The target was bacterial uL29, a protein of the large ribosomal subunit, and the binder was a nanobody (VHH).

Target sequence: MKLTAKELREFTDKELEQKLYELKEELFNLNFRKVTSHLEDTSVIKKTKKNIARVLTVMRERELEEVNSEKE

Starting nanobody: QVQLQESGGGLVQAGGSLRLSCKASGITFSSVDTTWYRQAPGKERELVALISSSGSTMTVDSVKGRFTISRDNVQNTVYLEMNNLKPEDTAVYYCNAGDLITGEEYWGQGTQVTVSS

Predicted starting complex, target first:
């Protein structure tokens, strides 16, 4: 599943945390299937890693906005 | 510096039990995925069990029901409880801590488990 930064920026902080949890659990399951030779197509691992990176980027953007607001 | 140290191995009779420990410094087990591997003489290293940063666990079919992986976040230690041990469980057991996103991983030195018949 492709996730875009635009879509993720519409998530609440709680929804972002839940999505990150779900993607990490997915990556964990995919890695188990890979190392036990039950995963034929490893491209899904790269796709999942990219989705995780997108979620982390949006979460970091919000953290930086929050810090700047506290200083004002 | 990350360091992993396994302990709890030894010689045990078939049908017996052992608990292996993997203690970490320089990394927090609740932040990474942790895996137990084993390697018998003349064989390739094989995955035995793993625990995710959130606490989800998986075990391979050959040890399912006999081995249990768990984690103590206060002691920063991951355990492998091994019950009903069999001679084919004889191997060096290794602890691995890894970040599946970055691909970084760390290994312990291994602890010998020997199961006599």
């Amino acid at each position: 599943m492709k996730l875009t930064a635009k879509e993720l920026r519409e998530f609440t902080d709680k929804e972002l945390e839940q999505k990150l949890y779900e993607l990490k659990e997915e990556l964990f399951n995919l890695n188990f299937r890979k190392v036990t030779s039950h995963l034929e197509d490893t491209s899904v691992i790269k796709k999942t890693k990219k989705n995780i990176a997108r979620v982390l980027t949006v979460m970091r953007e919000r953290e930086l906005e929050e810090v700047n607001s506290e200083k004002e | 510096q990350v360091q992993l140290q396994e302990s709890g191995g030894g010689l045990v009779q078939a049908g017996g039990s052992l608990r292996l420990s993997c203690k970490a410094s320089g990394i927090t087990f609740s932040s990474v995925d942790t895996t137990w591997y084993r390697q018998a003489p003349g064989k390739e290293r094989e995955l035995v069990a793993l625990i995710s940063s959130s606490g989800s666990t998986m075990t391979v079919d050959s040890v399912k029901g006999r081995f249990t992986i768990s984690r103590d976040n206060v002691q920063n230690t991951v355990y492998l409880e091994m019950n009903n041990l069999k001679p084919e469980d004889t191997a060096v057991y290794y602890c691995n801590a890894g970040d599946l996103i970055t691909g970084e991983e760390y290994w312990g030195q291994g602890t010998q488990v020997t199961v006599s018949s």

The site was a helical surface with the target's Phe28 and Phe32 at its center, Tyr21 and Glu25 to one side, and Lys49, Ile52, Ala53 and Leu56 further along the chain. Residues are numbered sequentially along each chain, not by an antibody scheme. All structures and binding effects here were inferred by computation, not observed. Each design was built on the best one so far, the incumbent, and compared with it.

## Design 1: Ser52Ala

The binder's Ser52, in CDR2, hydrogen-bonded to the target's Glu25 and packed against Phe28. Ser52Ala left the predicted hold on the target about as it was, so the incumbent stayed. Alanine lost the hydrogen bond but kept the packing, suggesting that this hydroxyl was dispensable, perhaps because the binder's Ser54 and Ser56 also served Glu25.

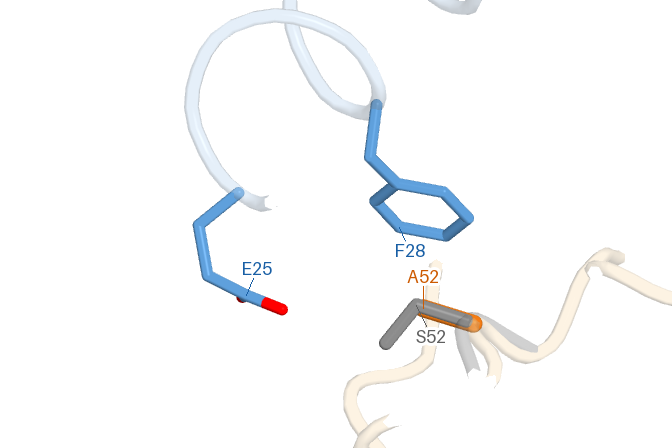
Ser52Ala near Glu25 and Phe28, with the old side chain in gray, the new one in orange and target residues in blue. Each close-up shows one of several predicted models, with close polar atoms joined by dashes; the description keeps to bonds found in a majority of the models.

## Design 2: Ser52Leu

Leucine next replaced the same serine, which touched the target's Glu25 and Phe28. With Ser52Leu applied, contact was predicted to weaken. The variant could not be placed reliably, but a bulkier side chain plausibly lacked room there.

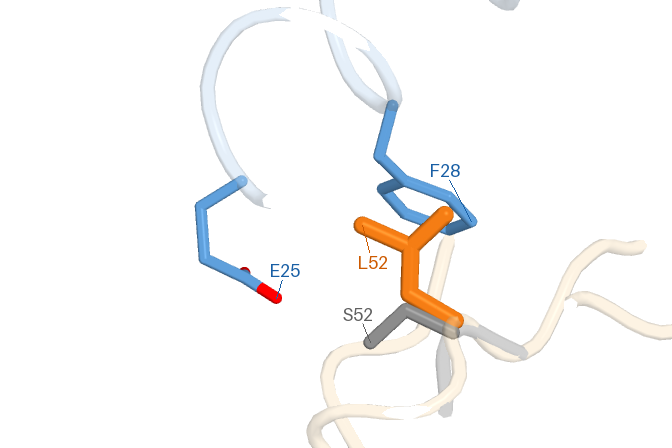
Ser52Leu overlaid on the incumbent's pose, beside the target's Glu25 and Phe28.

## Design 3: Ser52Phe

Ser52Phe put an aromatic ring where serine had met the target's Glu25 and Phe28. Introducing it lowered the predicted affinity. No dependable pose emerged. Aromatic rings can stack, but that takes space, which this position probably did not have.

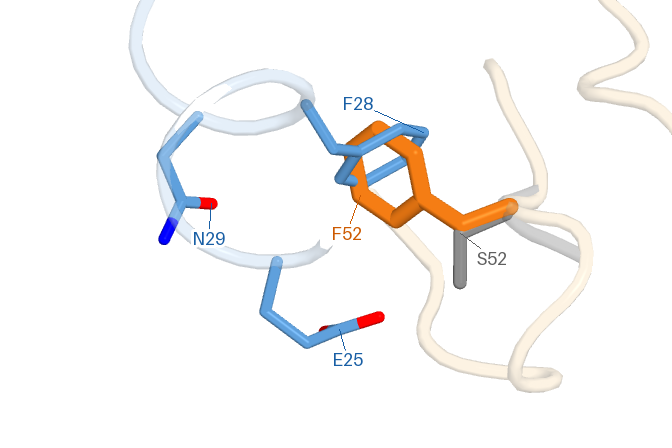
Ser52Phe superimposed on the incumbent's pose, with the target's Glu25, Phe28 and Asn29.

## Design 4: Ser52Gln

Ser52Gln offered a longer hydrogen-bond donor in place of the serine bonded to the target's Glu25. What the model showed was looser binding, with an uncertain pose. Since polar glutamine also fared poorly while alanine was tolerated, size looked more important than polarity.

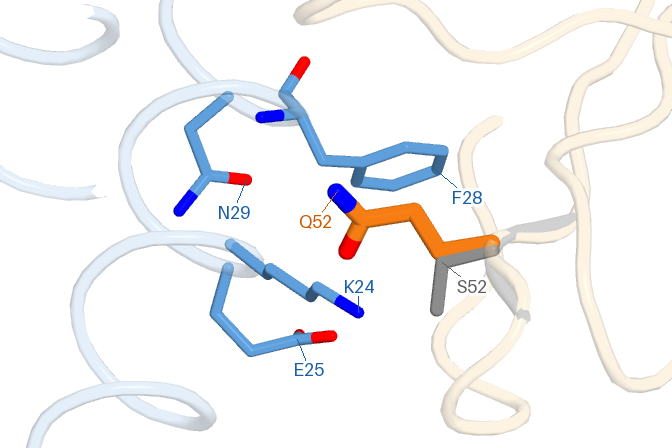
Ser52Gln laid onto the incumbent's pose, among the target's Lys24, Glu25, Phe28 and Asn29.

## Design 5: Thr59Ile

The binder's Thr59, in CDR2, only grazed the target's Phe32. Thr59Ile left the computed grip roughly unchanged and was not kept. That would suit a peripheral position, although the variant's pose was too uncertain to say what isoleucine touched.

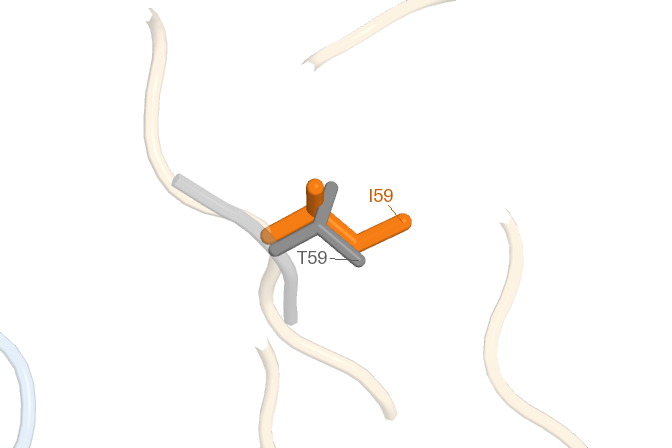
Thr59Ile, with no target residue close enough to be drawn.

## Design 6: Asp33Met

The binder's Asp33, in CDR1, lay against the target's Phe28. When Asp33Met was applied, contact was expected to persist at about the same strength, and the incumbent remained. Methionine also packed on Phe28, as did the binder's Ser56 now. Trading a charge for a hydrophobic chain beside a ring sounds attractive, but it brought no clear gain.

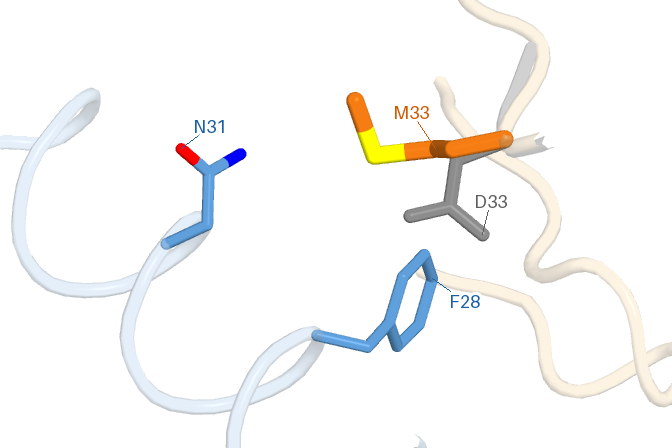
Asp33Met beside the target's Phe28 and Asn31.

## Design 7: Ser52Ile

Ser52Ile put a beta-branched side chain in place of the serine facing the target's Glu25 and Phe28. It reduced the binder's predicted affinity. The complex could not be modelled with confidence, and bulk close to the backbone was probably no easier to accommodate than leucine's.

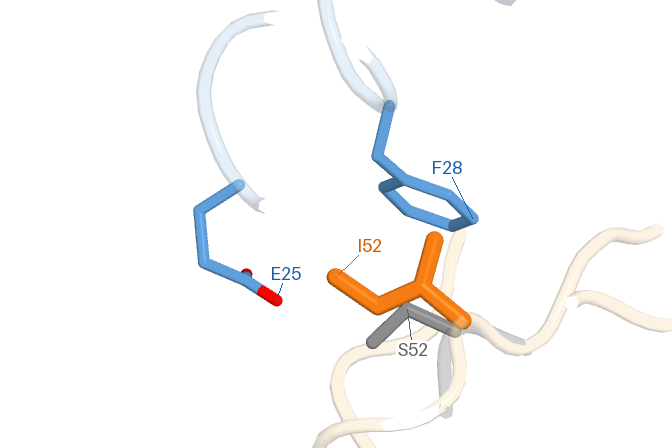
Ser52Ile overlaid on the incumbent's pose, near the target's Glu25 and Phe28.

## Design 8: Ile101Tyr

The binder's Ile101, in CDR3, packed against the target's Ile52. With Ile101Tyr, the prediction was tighter binding, and this design became the incumbent. Tyrosine reached the target's Lys49, Ile52, Ala53 and Leu56. Next door, the binder's Leu100 gained packing on Phe28 but lost a backbone hydrogen bond to Lys49. The broad ring likely paid off by covering more of this largely nonpolar patch.

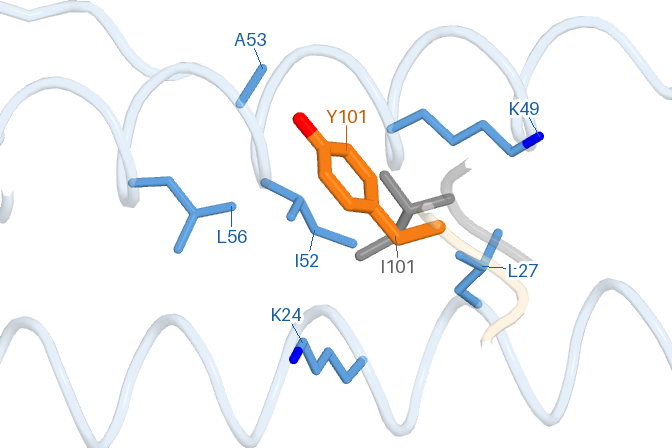
Ile101Tyr with the target's Lys24, Leu27, Lys49, Ile52, Ala53 and Leu56.

## Design 9: Ser52Met

With Tyr101 carried forward, Ser52Met replaced the binder's serine at the target's Glu25 and Phe28. It left the predicted hold far looser, and no trustworthy pose was found. Even a flexible, unbranched chain seemed too large for the space.

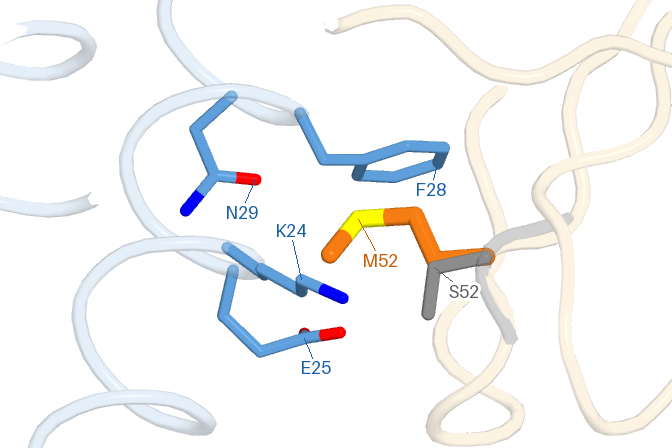
Ser52Met superimposed on the incumbent's pose, with the target's Lys24, Glu25, Phe28 and Asn29.

## Design 10: Ser52Tyr

Ser52Tyr kept a hydroxyl, like the one bonded to the target's Glu25, but mounted it on a ring. Contact was predicted to weaken sharply, and the binder's placement was unresolved. The ring presumably crowded the interface and carried the hydroxyl well beyond where serine had held it.

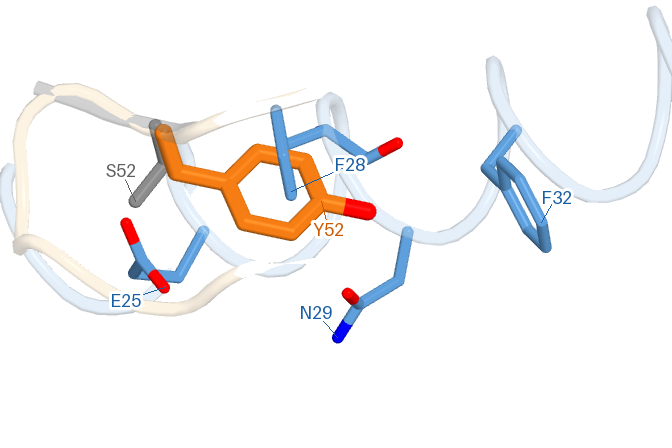
Ser52Tyr laid onto the incumbent's pose, near the target's Glu25, Phe28, Asn29 and Phe32.

## Design 11: Met58Leu

The binder's Met58, in CDR2, packed against the target's Phe28, Asn29 and Phe32. Introducing Met58Leu raised the predicted affinity, making this the new incumbent. Leucine kept both phenylalanines but not Asn29, and the binder's framework residue Val60 came into contact with Phe32. A shorter, less flexible hydrophobe may have fitted the rings more snugly and let its neighbor approach.

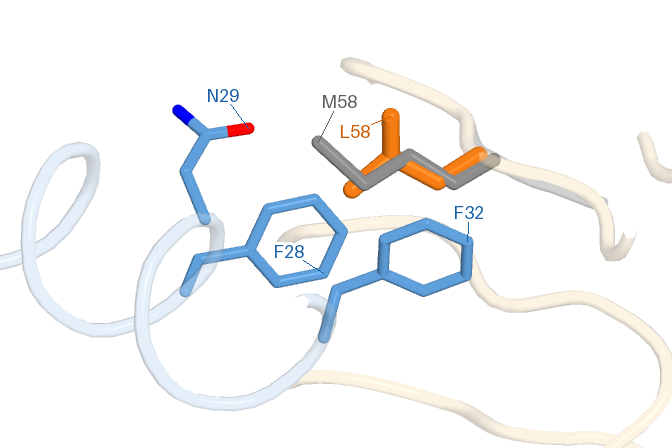
Met58Leu against the target's Phe28, Asn29 and Phe32.

## Design 12: Leu58Phe

The binder's new Leu58 rested on the target's Phe28 and Phe32. With Leu58Phe, the model pointed to much looser binding and gave no reliable pose. A rigid ring probably overfilled a space that accepted methionine and favored leucine.

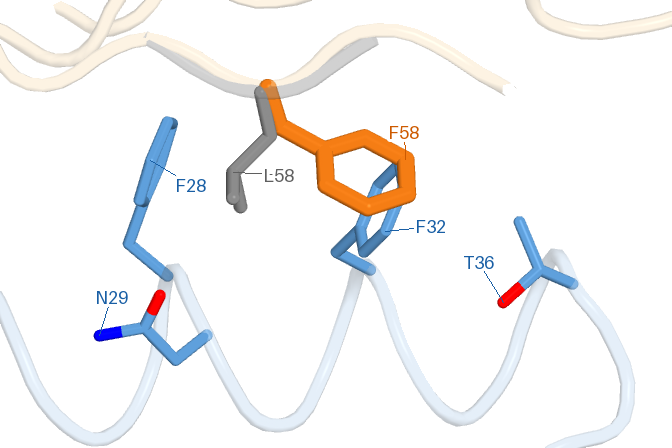
Leu58Phe overlaid on the incumbent's pose, with the target's Phe28, Asn29, Phe32 and Thr36.

## Design 13: Ser56Ala

The binder's Ser56, in CDR2, hydrogen-bonded to the target's Glu25. Ser56Ala loosened the computed hold. Alanine could not make that bond and merely brushed Phe28. Unlike the hydroxyl at position 52, this one appeared to matter, so serines sharing a carboxylate need not contribute equally.

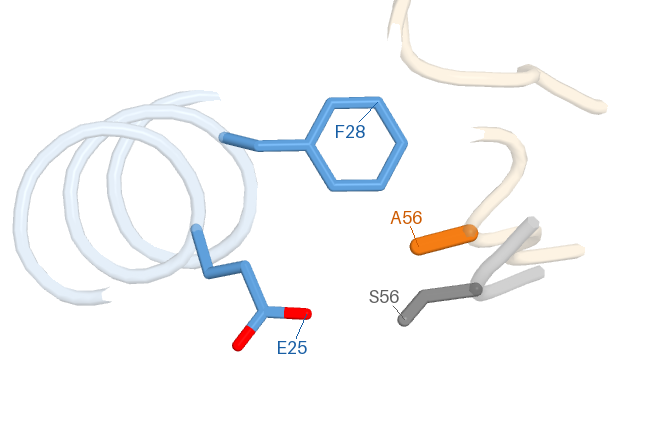
Ser56Ala near the target's Glu25 and Phe28.

## Design 14: Tyr101Ser

The binder's Tyr101 covered the target's Lys49, Ile52, Ala53 and Leu56. When Tyr101Ser was applied, contact was expected to weaken. Serine touched only Ile52, suggesting that a hydroxyl without the ring's surface was not enough.

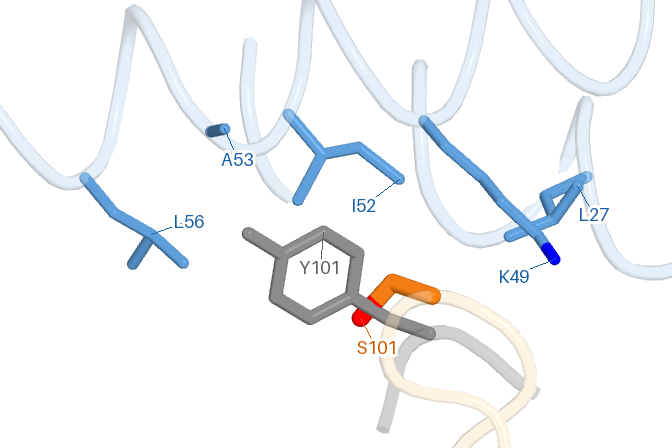
Tyr101Ser with the target's Leu27, Lys49, Ile52, Ala53 and Leu56.

## Design 15: Ser52Leu with Leu58 and Tyr101

Ser52Leu was tried again, on an incumbent whose Ser52 still met the target's Glu25 and Phe28. It lowered the predicted affinity greatly, again without a credible pose. The mutations elsewhere had apparently opened no room for leucine.

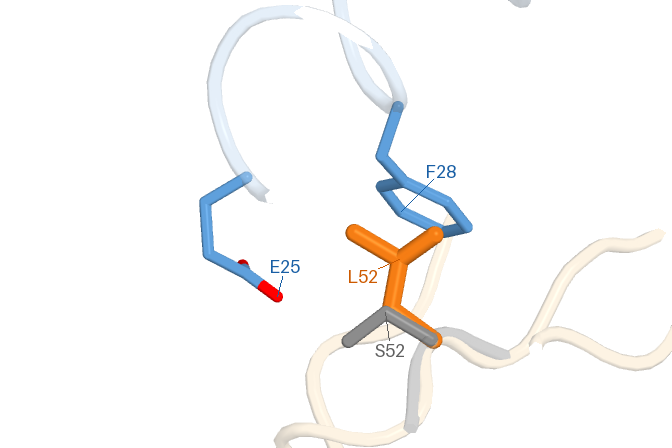
Ser52Leu superimposed on the incumbent's pose, beside the target's Glu25 and Phe28.

## Design 16: Tyr101Ile

Tyr101Ile restored the binder's original residue in place of the ring spanning the target's Lys49, Ile52, Ala53 and Leu56. The forecast was looser binding. Isoleucine touched the target's Lys24 and Ile52, and the binder's Leu100 lost its packing on Phe28. Hydrophobicity alone seemed insufficient without tyrosine's reach.

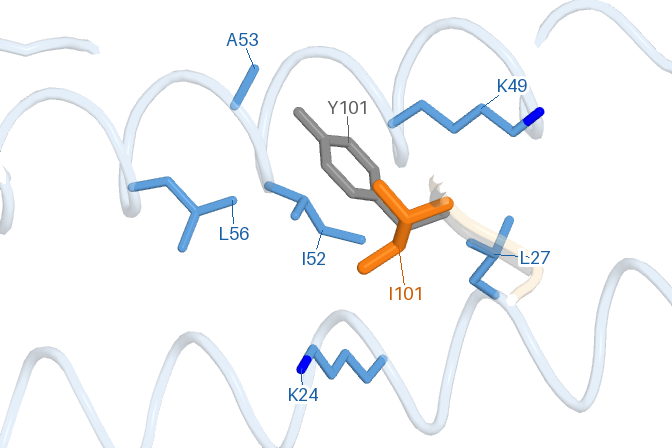
Tyr101Ile among the target's Lys24, Leu27, Lys49, Ile52, Ala53 and Leu56.

## Design 17: Leu50Thr

The binder's Leu50, in CDR2, packed against the target's Phe28 and Phe32. Leu50Thr left the predicted hold far tighter, and the design took over as incumbent. Threonine touched the same rings, so the contacts did not explain the gain. One possibility was that a smaller side chain let the surfaces settle together with less strain.

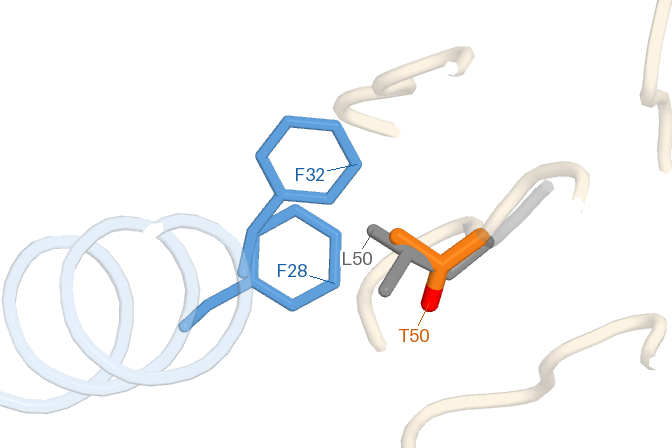
Leu50Thr against the target's Phe28 and Phe32.

## Design 18: Tyr101Arg

With Thr50 in place, Tyr101Arg replaced the binder's ring lying across the target's Lys49, Ile52, Ala53 and Leu56. Contact was predicted to weaken, and the incumbent stayed. Arginine kept Ile52 and Leu56 but missed Lys49 and Ala53. Its narrow chain probably covered the patch less well, and its positive charge may have been unwelcome near the lysine.

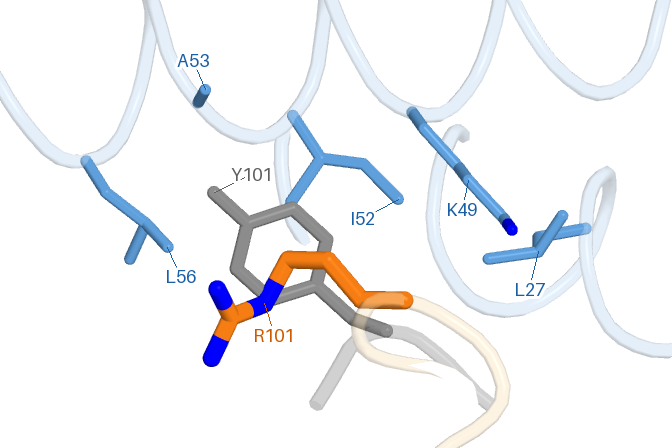
Tyr101Arg with the target's Leu27, Lys49, Ile52, Ala53 and Leu56.

## Design 19: Phe29Leu

The binder's Phe29, in CDR1, had no consistent contact with the target. Introducing Phe29Leu kept the predicted affinity about level, and it was not adopted. Leucine made no lasting contact either, as might be expected for a position outside the interface.

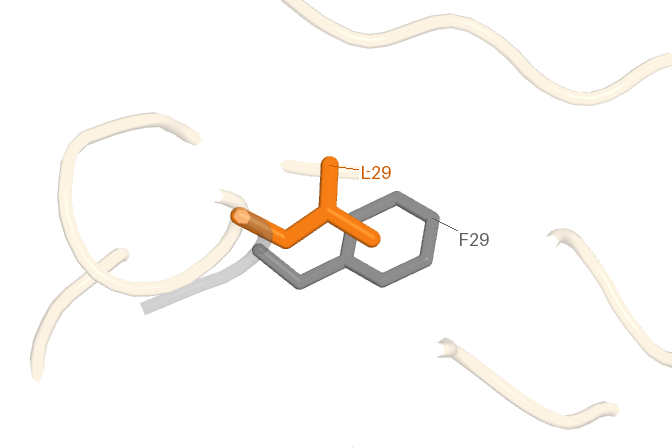
Phe29Leu, with no target residue near enough to appear.

## What the target wanted from a binder

The best design overall was design 17, carrying Leu50Thr, Met58Leu and Ile101Tyr. It was predicted to bind far better than the starting nanobody, although its interface was modelled with only moderate confidence.

Final nanobody: QVQLQESGGGLVQAGGSLRLSCKASGITFSSVDTTWYRQAPGKERELVATISSSGSTLTVDSVKGRFTISRDNVQNTVYLEMNNLKPEDTAVYYCNAGDLYTGEEYWGQGTQVTVSS

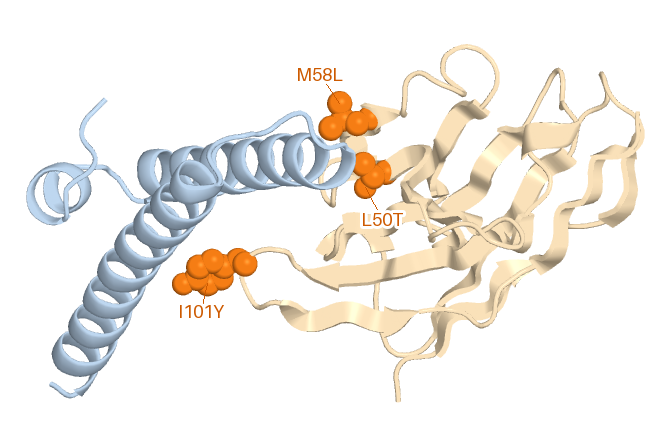
The final complex, with the target in pale blue, the binder in pale orange and the mutated side chains as orange spheres.

The predictions favored compact side chains against the target's Phe28 and Phe32, namely threonine at binder position 50 and leucine at 58. Around them, the binder's Asp33 met Phe28, while framework residues Leu47 and Val60 packed on Phe32, with Leu47 also reaching Val35. In the final model, Leu58 touched the target's Asn29 as well.

At the target's Glu25, they favored small CDR2 residues. Binder position 52 accepted serine or alanine, and position 56 did better with its hydroxyl. Ser54 also bonded to Glu25 and packed on Tyr21, but was never varied.

In CDR3, they favored a broad aromatic side chain at 101, where tyrosine covered the target's Lys49, Ile52, Ala53 and Leu56, though no other ring was tested. The binder's Leu100, also never varied, packed on Leu27 and Asn31, and its backbone hydrogen bond to Lys49 was present again in the final model.

The choices to avoid, according to these predictions, were anything much larger than serine at binder position 52, phenylalanine at 58, alanine at 56, and serine, isoleucine or arginine at 101. The mutations tried at 29, 33 and 59 made little difference. Added bulk seemed to help where there was uncovered surface within reach, while the center of the site favored a close fit from smaller residues.